Researcher: The binder covers a largely helical surface of the Death on curing protein from Polynucleobacter, with neighbouring loops.

The target: MHFHLLDESDLVEIHDSVIGSHELQGLAVDKSLSGVLARLQNRINYGLMNDVFQYAACAGIFIAKAHCFNDANKRTAAAVVHLILLTHNYSPNFDNNDLGKWIVLVVNDALDEGQFAEFLRQTC

The starting minibinder: QFLKLFEVFLRIFLRLAKALLKEKYEESGTSSEEEIEEELEESLEVFFKYFERLLKRYFKFKGGGGDDDDFVDYFFN

Structure prediction before any mutation:
Amino acid sequence: MHFHLLDESDLVEIHDSVIGSHELQGLAVDKSLSGVLARLQNRINYGLMNDVFQYAACAGIFIAKAHCFNDANKRTAAAVVHLILLTHNYSPNFDNNDLGKWIVLVVNDALDEGQFAEFLRQTC
Amino acid sequence: QFLKLFEVFLRIFLRLAKALLKEKYEESGTSSEEEIEEELEESLEVFFKYFERLLKRYFKFKGGGGDDDDFVDYFFN
């Protein structure tokens, strides 16, 4: 199973596509995307990722928790989850707010990565 | 804002889907050029059906009085 990482410019463009004009744009002060991407690459290299749902869950969690952007961090995480699933020929069709609710729960440590991956797997 | 979302998703999708197909071809050693094109077309069909559904939700959201700036928050939250 192969997983291709999004790069920094991808994350910036995805973020720009899901943030409103009235919100605080761009990266937060003293934040960078390189750390998030390095942690994802390490998880791929040394972690047990058996399918795309584990990968999408990991990417979503890391982006949401890293808070690299001023605003729309959870929306960026959600958009990345959608895009990863699409590139592996899944067509995500979540009920309204379901993905957002799961991301909130994971960010608050009410659910773990494995539970999030299973939700994605069962919904797709 | 919807057009920007579509353009960003399409560009990134094409790059990653092509890379994944290339790796699949190299590992299997079985895919012809025609078969690779067929798989890419199937992947694009899934992608366009996804955005067709998204476009329908967008027009429904707008028809209900939604603001363009709010759609991405509505859809991804």

How do they meet?

Modeller: Three binder helices cover a nonpolar patch that includes target Ile14, Ala79, Leu83 and Leu86, with polar contacts around it. All structures and outcomes here are computed predictions, not measurements. Each variant is made from the best design so far, the template, and compared with it.

Researcher: F9W/F13L would impair recognition of the target. True?

Modeller: True, predicted recognition suffers greatly. In helix 1, Phe9 rests against target Ala79, Leu83 and Leu86. The bulkier tryptophan trades Leu86 for His82 and hydrogen-bonds to target Ser17, while Leu13 keeps Phe13's partners. Nearby contacts disappear, suggesting crowding.

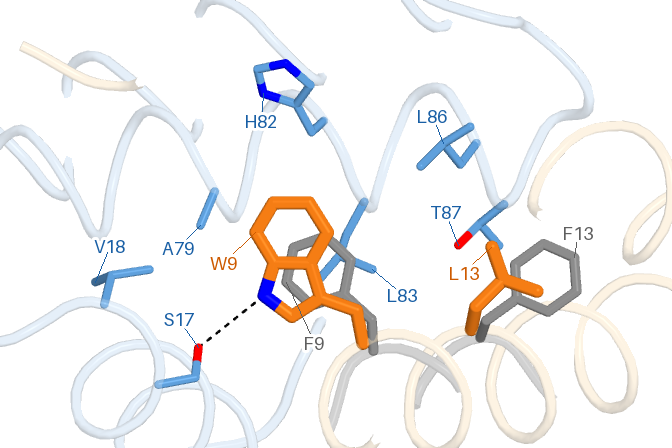
F9W/F13L, with old side chains gray, new ones orange, and target residues including Ser17, Leu83 and Leu86 blue. Dashes in these pictures mark polar contacts in a single prediction; some don't hold up in repeat predictions, and the text doesn't count them.

Researcher: What is the impact of Y50L/F75W on binding strength?

Modeller: Predicted strength decreases sharply. Helix 2's Tyr50 hydrogen-bonds to target His82 and lies against Leu86 and Pro92. Leucine loses His82 and Pro92, which may outweigh Trp75's added reach from helix 3 to target Ala78 and Leu99.

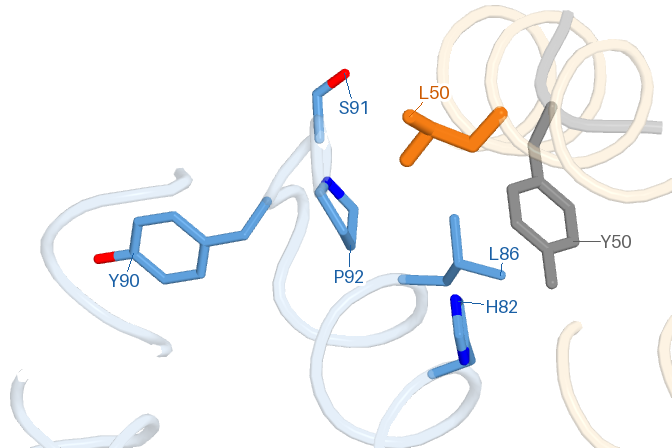
Y50L beside target His82, Leu86 and Pro92.

Researcher: I'm worried F9K/R11L might wreck binding. Should I be?

Modeller: Yes, binding is predicted to worsen severely. No reliable pose emerges, so new contacts are unknown. Plausibly, lysine's charge suits Phe9's nonpolar site poorly, and leucine cannot replace Arg11's salt bridge to target Glu13.

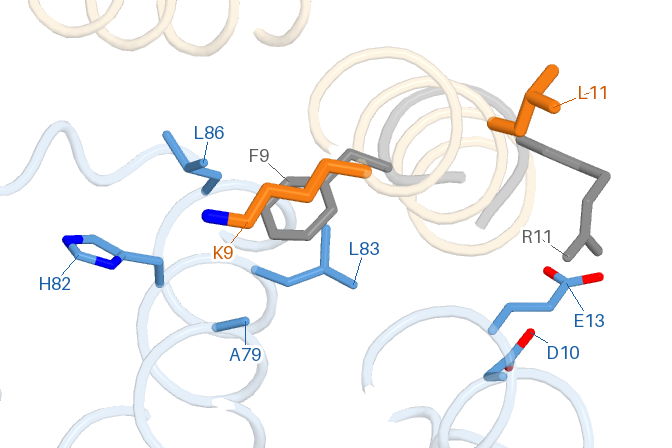
F9K/R11L with target Glu13, Ala79, Leu83 and Leu86.

Researcher: How should F13R/L16D rank against the template?

Modeller: Far below it in predicted binding. In helix 1, Phe13 covers target Leu86 and Thr87, and Leu16 also meets Thr87. Both replacements hydrogen-bond to target His4, and the binder shifts. These bonds seem a poor exchange for nonpolar packing.

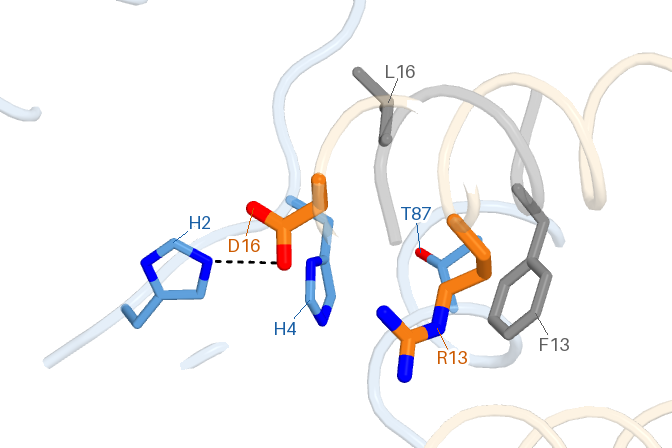
F13R/L16D near target His4 and Thr87, with the old binder laid onto the new pose.

Researcher: L5R/Y50S would impair recognition. True?

Modeller: True, modelled recognition is badly impaired. Ser50 keeps the hydrogen bond to target His82 but loses the ring's packing, suggesting that bond alone is insufficient. Arg5, in helix 1, adds a hydrogen bond to the backbone of Leu5's partner, target Ser17, yet may share the blame.

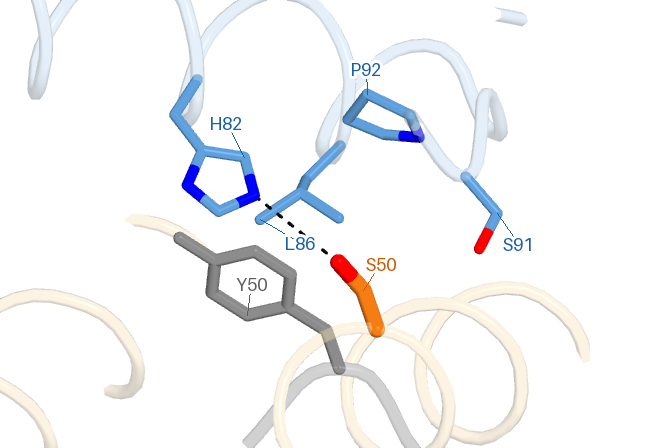
Y50S beside target His82, Leu86 and Pro92.

Researcher: What does R11K/E23D/V72A do to binding strength?

Modeller: Predicted strength increases, and this becomes the template. In helix 1, Lys11 keeps the salt bridge to target Glu13, and Asp23 still hydrogen-bonds to target His4, though no longer to His2. Helix 3's Ala72 stays against target Val18. The contacts don't explain the gain.

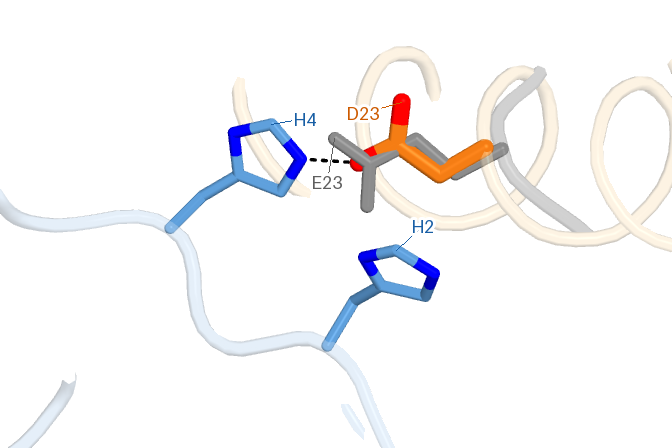
E23D beside target His2 and His4.

Researcher: Should I worry about F9L/R53E?

Modeller: Yes, binding is predicted to worsen. Leu9 keeps target Leu83 and gains Ile14, but leaves Ala79 and Leu86, perhaps being too small to span them. In helix 2, Glu53 loses arginine's hydrogen bonds to target Ser91 and Pro92. Either mutation could be responsible.

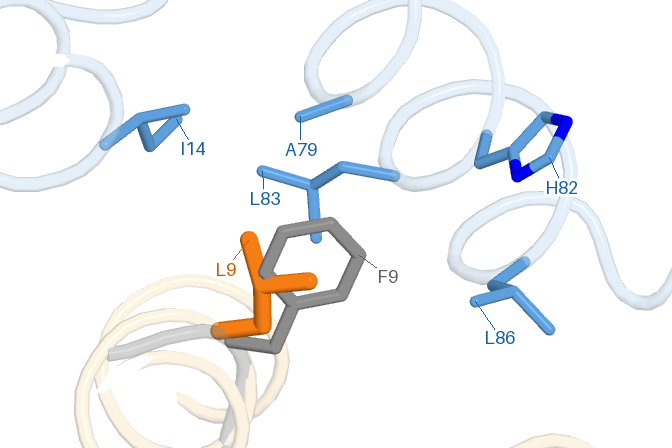
F9L among target Ile14, Ala79, Leu83 and Leu86.

Researcher: Where does F47R/L54A rank?

Modeller: Far below the template in computed binding. In helix 2, Phe47 leans on target Leu86, whereas arginine hydrogen-bonds to target Asn89 and Ser91. Position 54 only grazes the target either way. The binder moves and its Phe9 also leaves Leu86, so disrupted nonpolar packing is a likely cause.

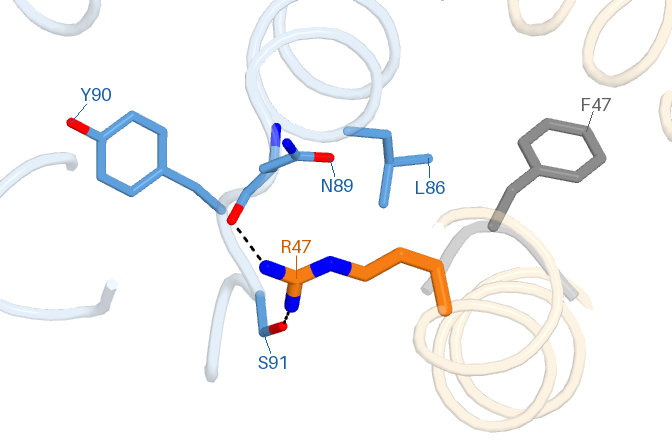
F47R near target Leu86, Asn89 and Ser91.

Researcher: L20M/F75M would impair recognition. True?

Modeller: Not true; predicted recognition stays steady, and the template stands. Helix 1's Met20 retains target His4, Thr87 and His88 while losing His2. Met75 only brushes target His82, where phenylalanine meets both His82 and Phe94, so that ring appears dispensable.

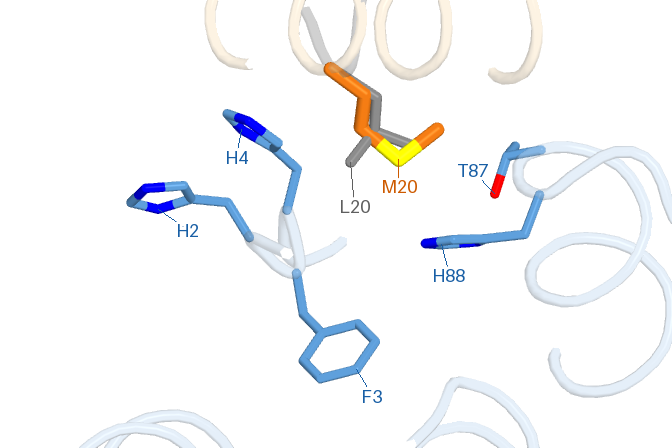
L20M among target His2, His4, Thr87 and His88.

Researcher: How does L20M/T30N/V46I affect binding strength?

Modeller: Predicted strength is essentially unaffected, so none is kept. Met20 again loses target His2, and binder Asp23 and Glu27 also lose contacts with it. Loop position 30 makes no lasting contact, and helix 2's Ile46 adds target Ser91 to Asn89 without evident benefit.

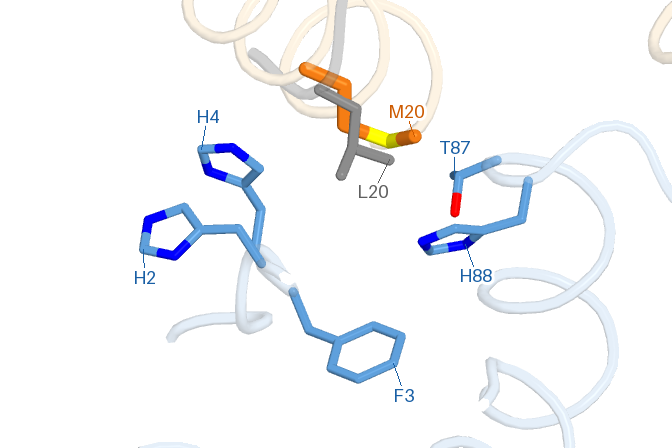
L20M with target His2, His4, Thr87 and His88.

Researcher: Might L20Y/D23Y/L54Y wreck binding?

Modeller: Yes, predicted binding is much weaker. Tyr20 loses target Thr87 and His88, Tyr23 loses the hydrogen bond to target His4, and Tyr54 finds no stable partner. The rings at 20 and 23 may be too bulky for this histidine-lined corner.

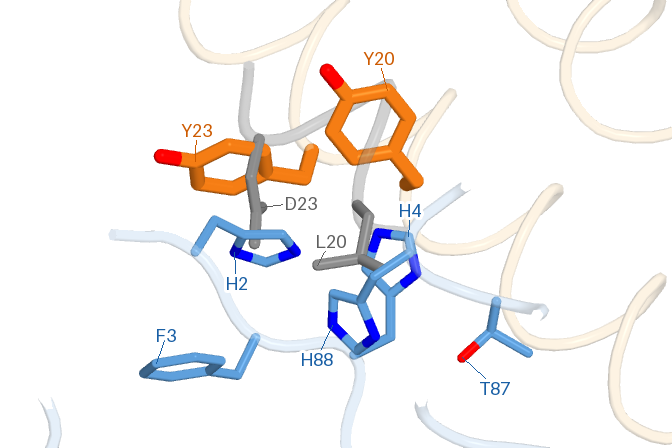
L20Y/D23Y near target His2, His4, Thr87 and His88.

Researcher: How does L20M/T30N rank?

Modeller: Level with the template in predicted binding, so it isn't adopted. Asn30 remains off the interface, and binder positions 20, 23 and 27 again lose contacts with target His2, suggesting those contacts matter little.

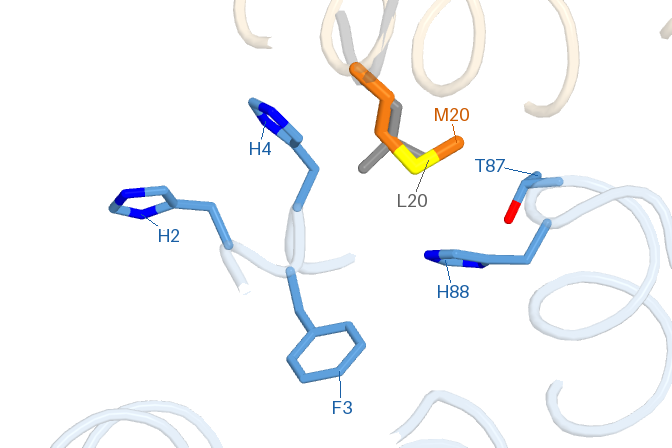
L20M beside target His2, His4, Thr87 and His88.

Researcher: Q1S/R53E would impair recognition. True?

Modeller: Not true; predicted recognition improves, making this the template. At the binder's tip, Ser1 loses glutamine's hydrogen bonds to the backbone of target Ser17 and Ile19. Glu53 gives up target Ser91, Pro92 and Phe94. Lost contacts don't explain the improvement, but it casts suspicion on F9L in the earlier F9L/R53E pairing.

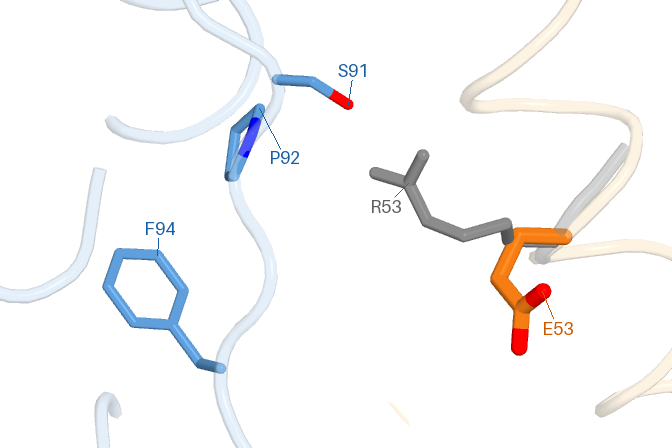
R53E near target Ser91, Pro92 and Phe94.

Researcher: What is the impact of A17V/A19G?

Modeller: Modelled binding strength is about the same, and the template stays. In helix 1, Val17 gains contact with target Thr87, while Gly19 mostly loses target His4. These changes may cancel, or both be minor.

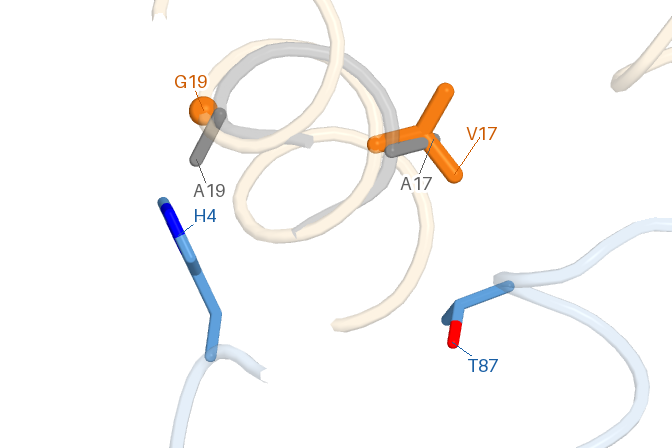
A17V/A19G beside target His4 and Thr87.

Researcher: Should L5I/L16F/E27R worry me?

Modeller: Yes, expect much weaker binding. Along helix 1, Ile5 sits more firmly on target Ser17 and Val18, and Phe16 adds target Leu5. However, Arg27 loses the hydrogen bond to target His2, and binder Leu20 leaves target His2, Thr87 and His88, possibly displaced by the new ring.

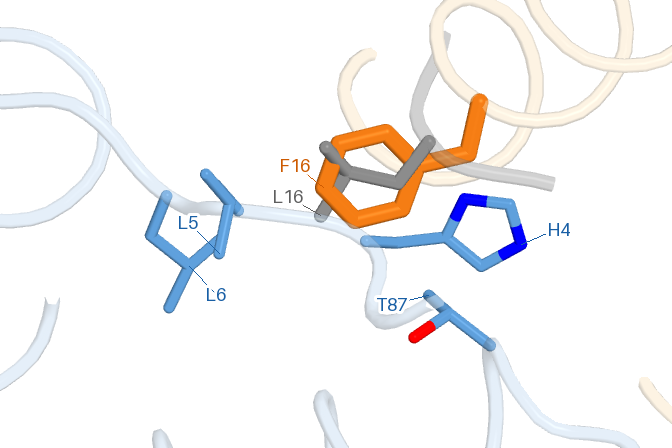
L16F among target His4, Leu5, Leu6 and Thr87.

Researcher: Where would L5V/D73I rank?

Modeller: Below the template in predicted binding. Val5 contacts target Ser17, which leucine only skims. In helix 3, Ile73 still touches target Arg75 but cannot form aspartate's salt bridge, and binder Asp69 loses packing against target Gly20 and Ser21. Loosening this polar edge may explain the decline.

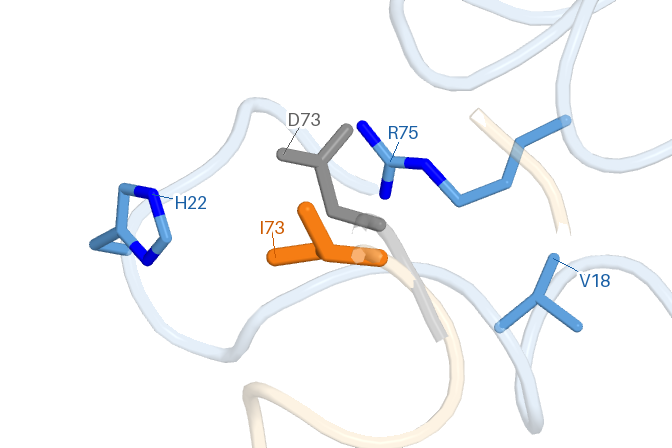
D73I near target Val18, His22 and Arg75.

Researcher: L20K/Y50R would impair recognition. True?

Modeller: True, predicted recognition falls steeply, and the template stands. Of leucine's partners, Lys20 keeps only target His4. Arg50 leaves target His82, Leu86 and Pro92 for Asn89, Tyr90 and Ser91, hydrogen-bonding to Asn89's backbone. The binder shifts, and its Phe13 loses target Leu86. Long, charged side chains seem unable to replace the packing of leucine and tyrosine, though either mutation could dominate.

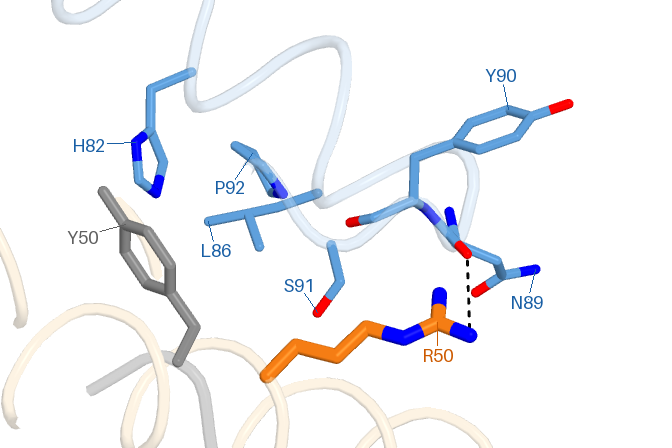
Y50R among target His82, Leu86, Asn89, Tyr90, Ser91 and Pro92.

Researcher: Which design is best overall?

Modeller: The one carrying Q1S/R11K/E23D/R53E/V72A, predicted to bind better than the start, with a confidently modelled interface.

Its sequence: SFLKLFEVFLKIFLRLAKALLKDKYEESGTSSEEEIEEELEESLEVFFKYFEELLKRYFKFKGGGGDDDDFADYFFN

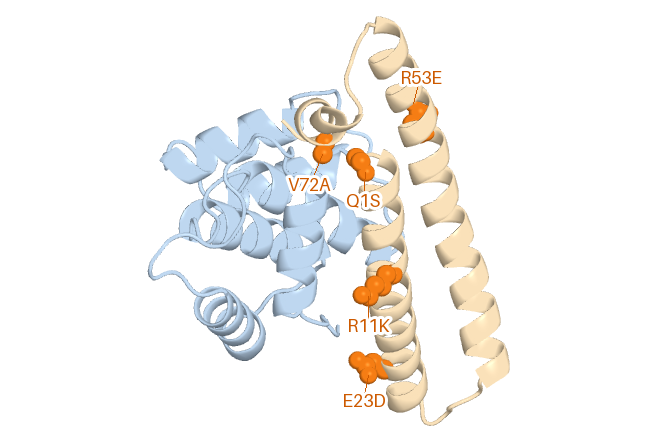
The final complex, with the target pale blue, the binder pale orange and side chains that differ from the start as orange spheres.

Researcher: What does this target want from a binder?

Modeller: Mutations come in groups here, so individual roles are inferred. The predictions favor a nonpolar centre: binder Phe9, Phe13 and Phe47 around target Leu86, and binder Tyr50 offering target His82 both a ring and a hydrogen bond. Near target His4 and Thr87, they favor medium-sized nonpolar side chains, with leucine at binder position 16 and leucine or methionine at 20.

Around the rim, the preferred design pairs binder Lys11 and Arg15 with target Glu13 and Asp10, and binder Asp73 with target Arg75. Binder positions 1, 30 and 53 appear more forgiving. The predictions argue against charges in the centre, resizing Phe9, removing Tyr50's ring, or placing aromatics at 16 and 20. Extra hydrogen bonds do not appear to repay lost central packing.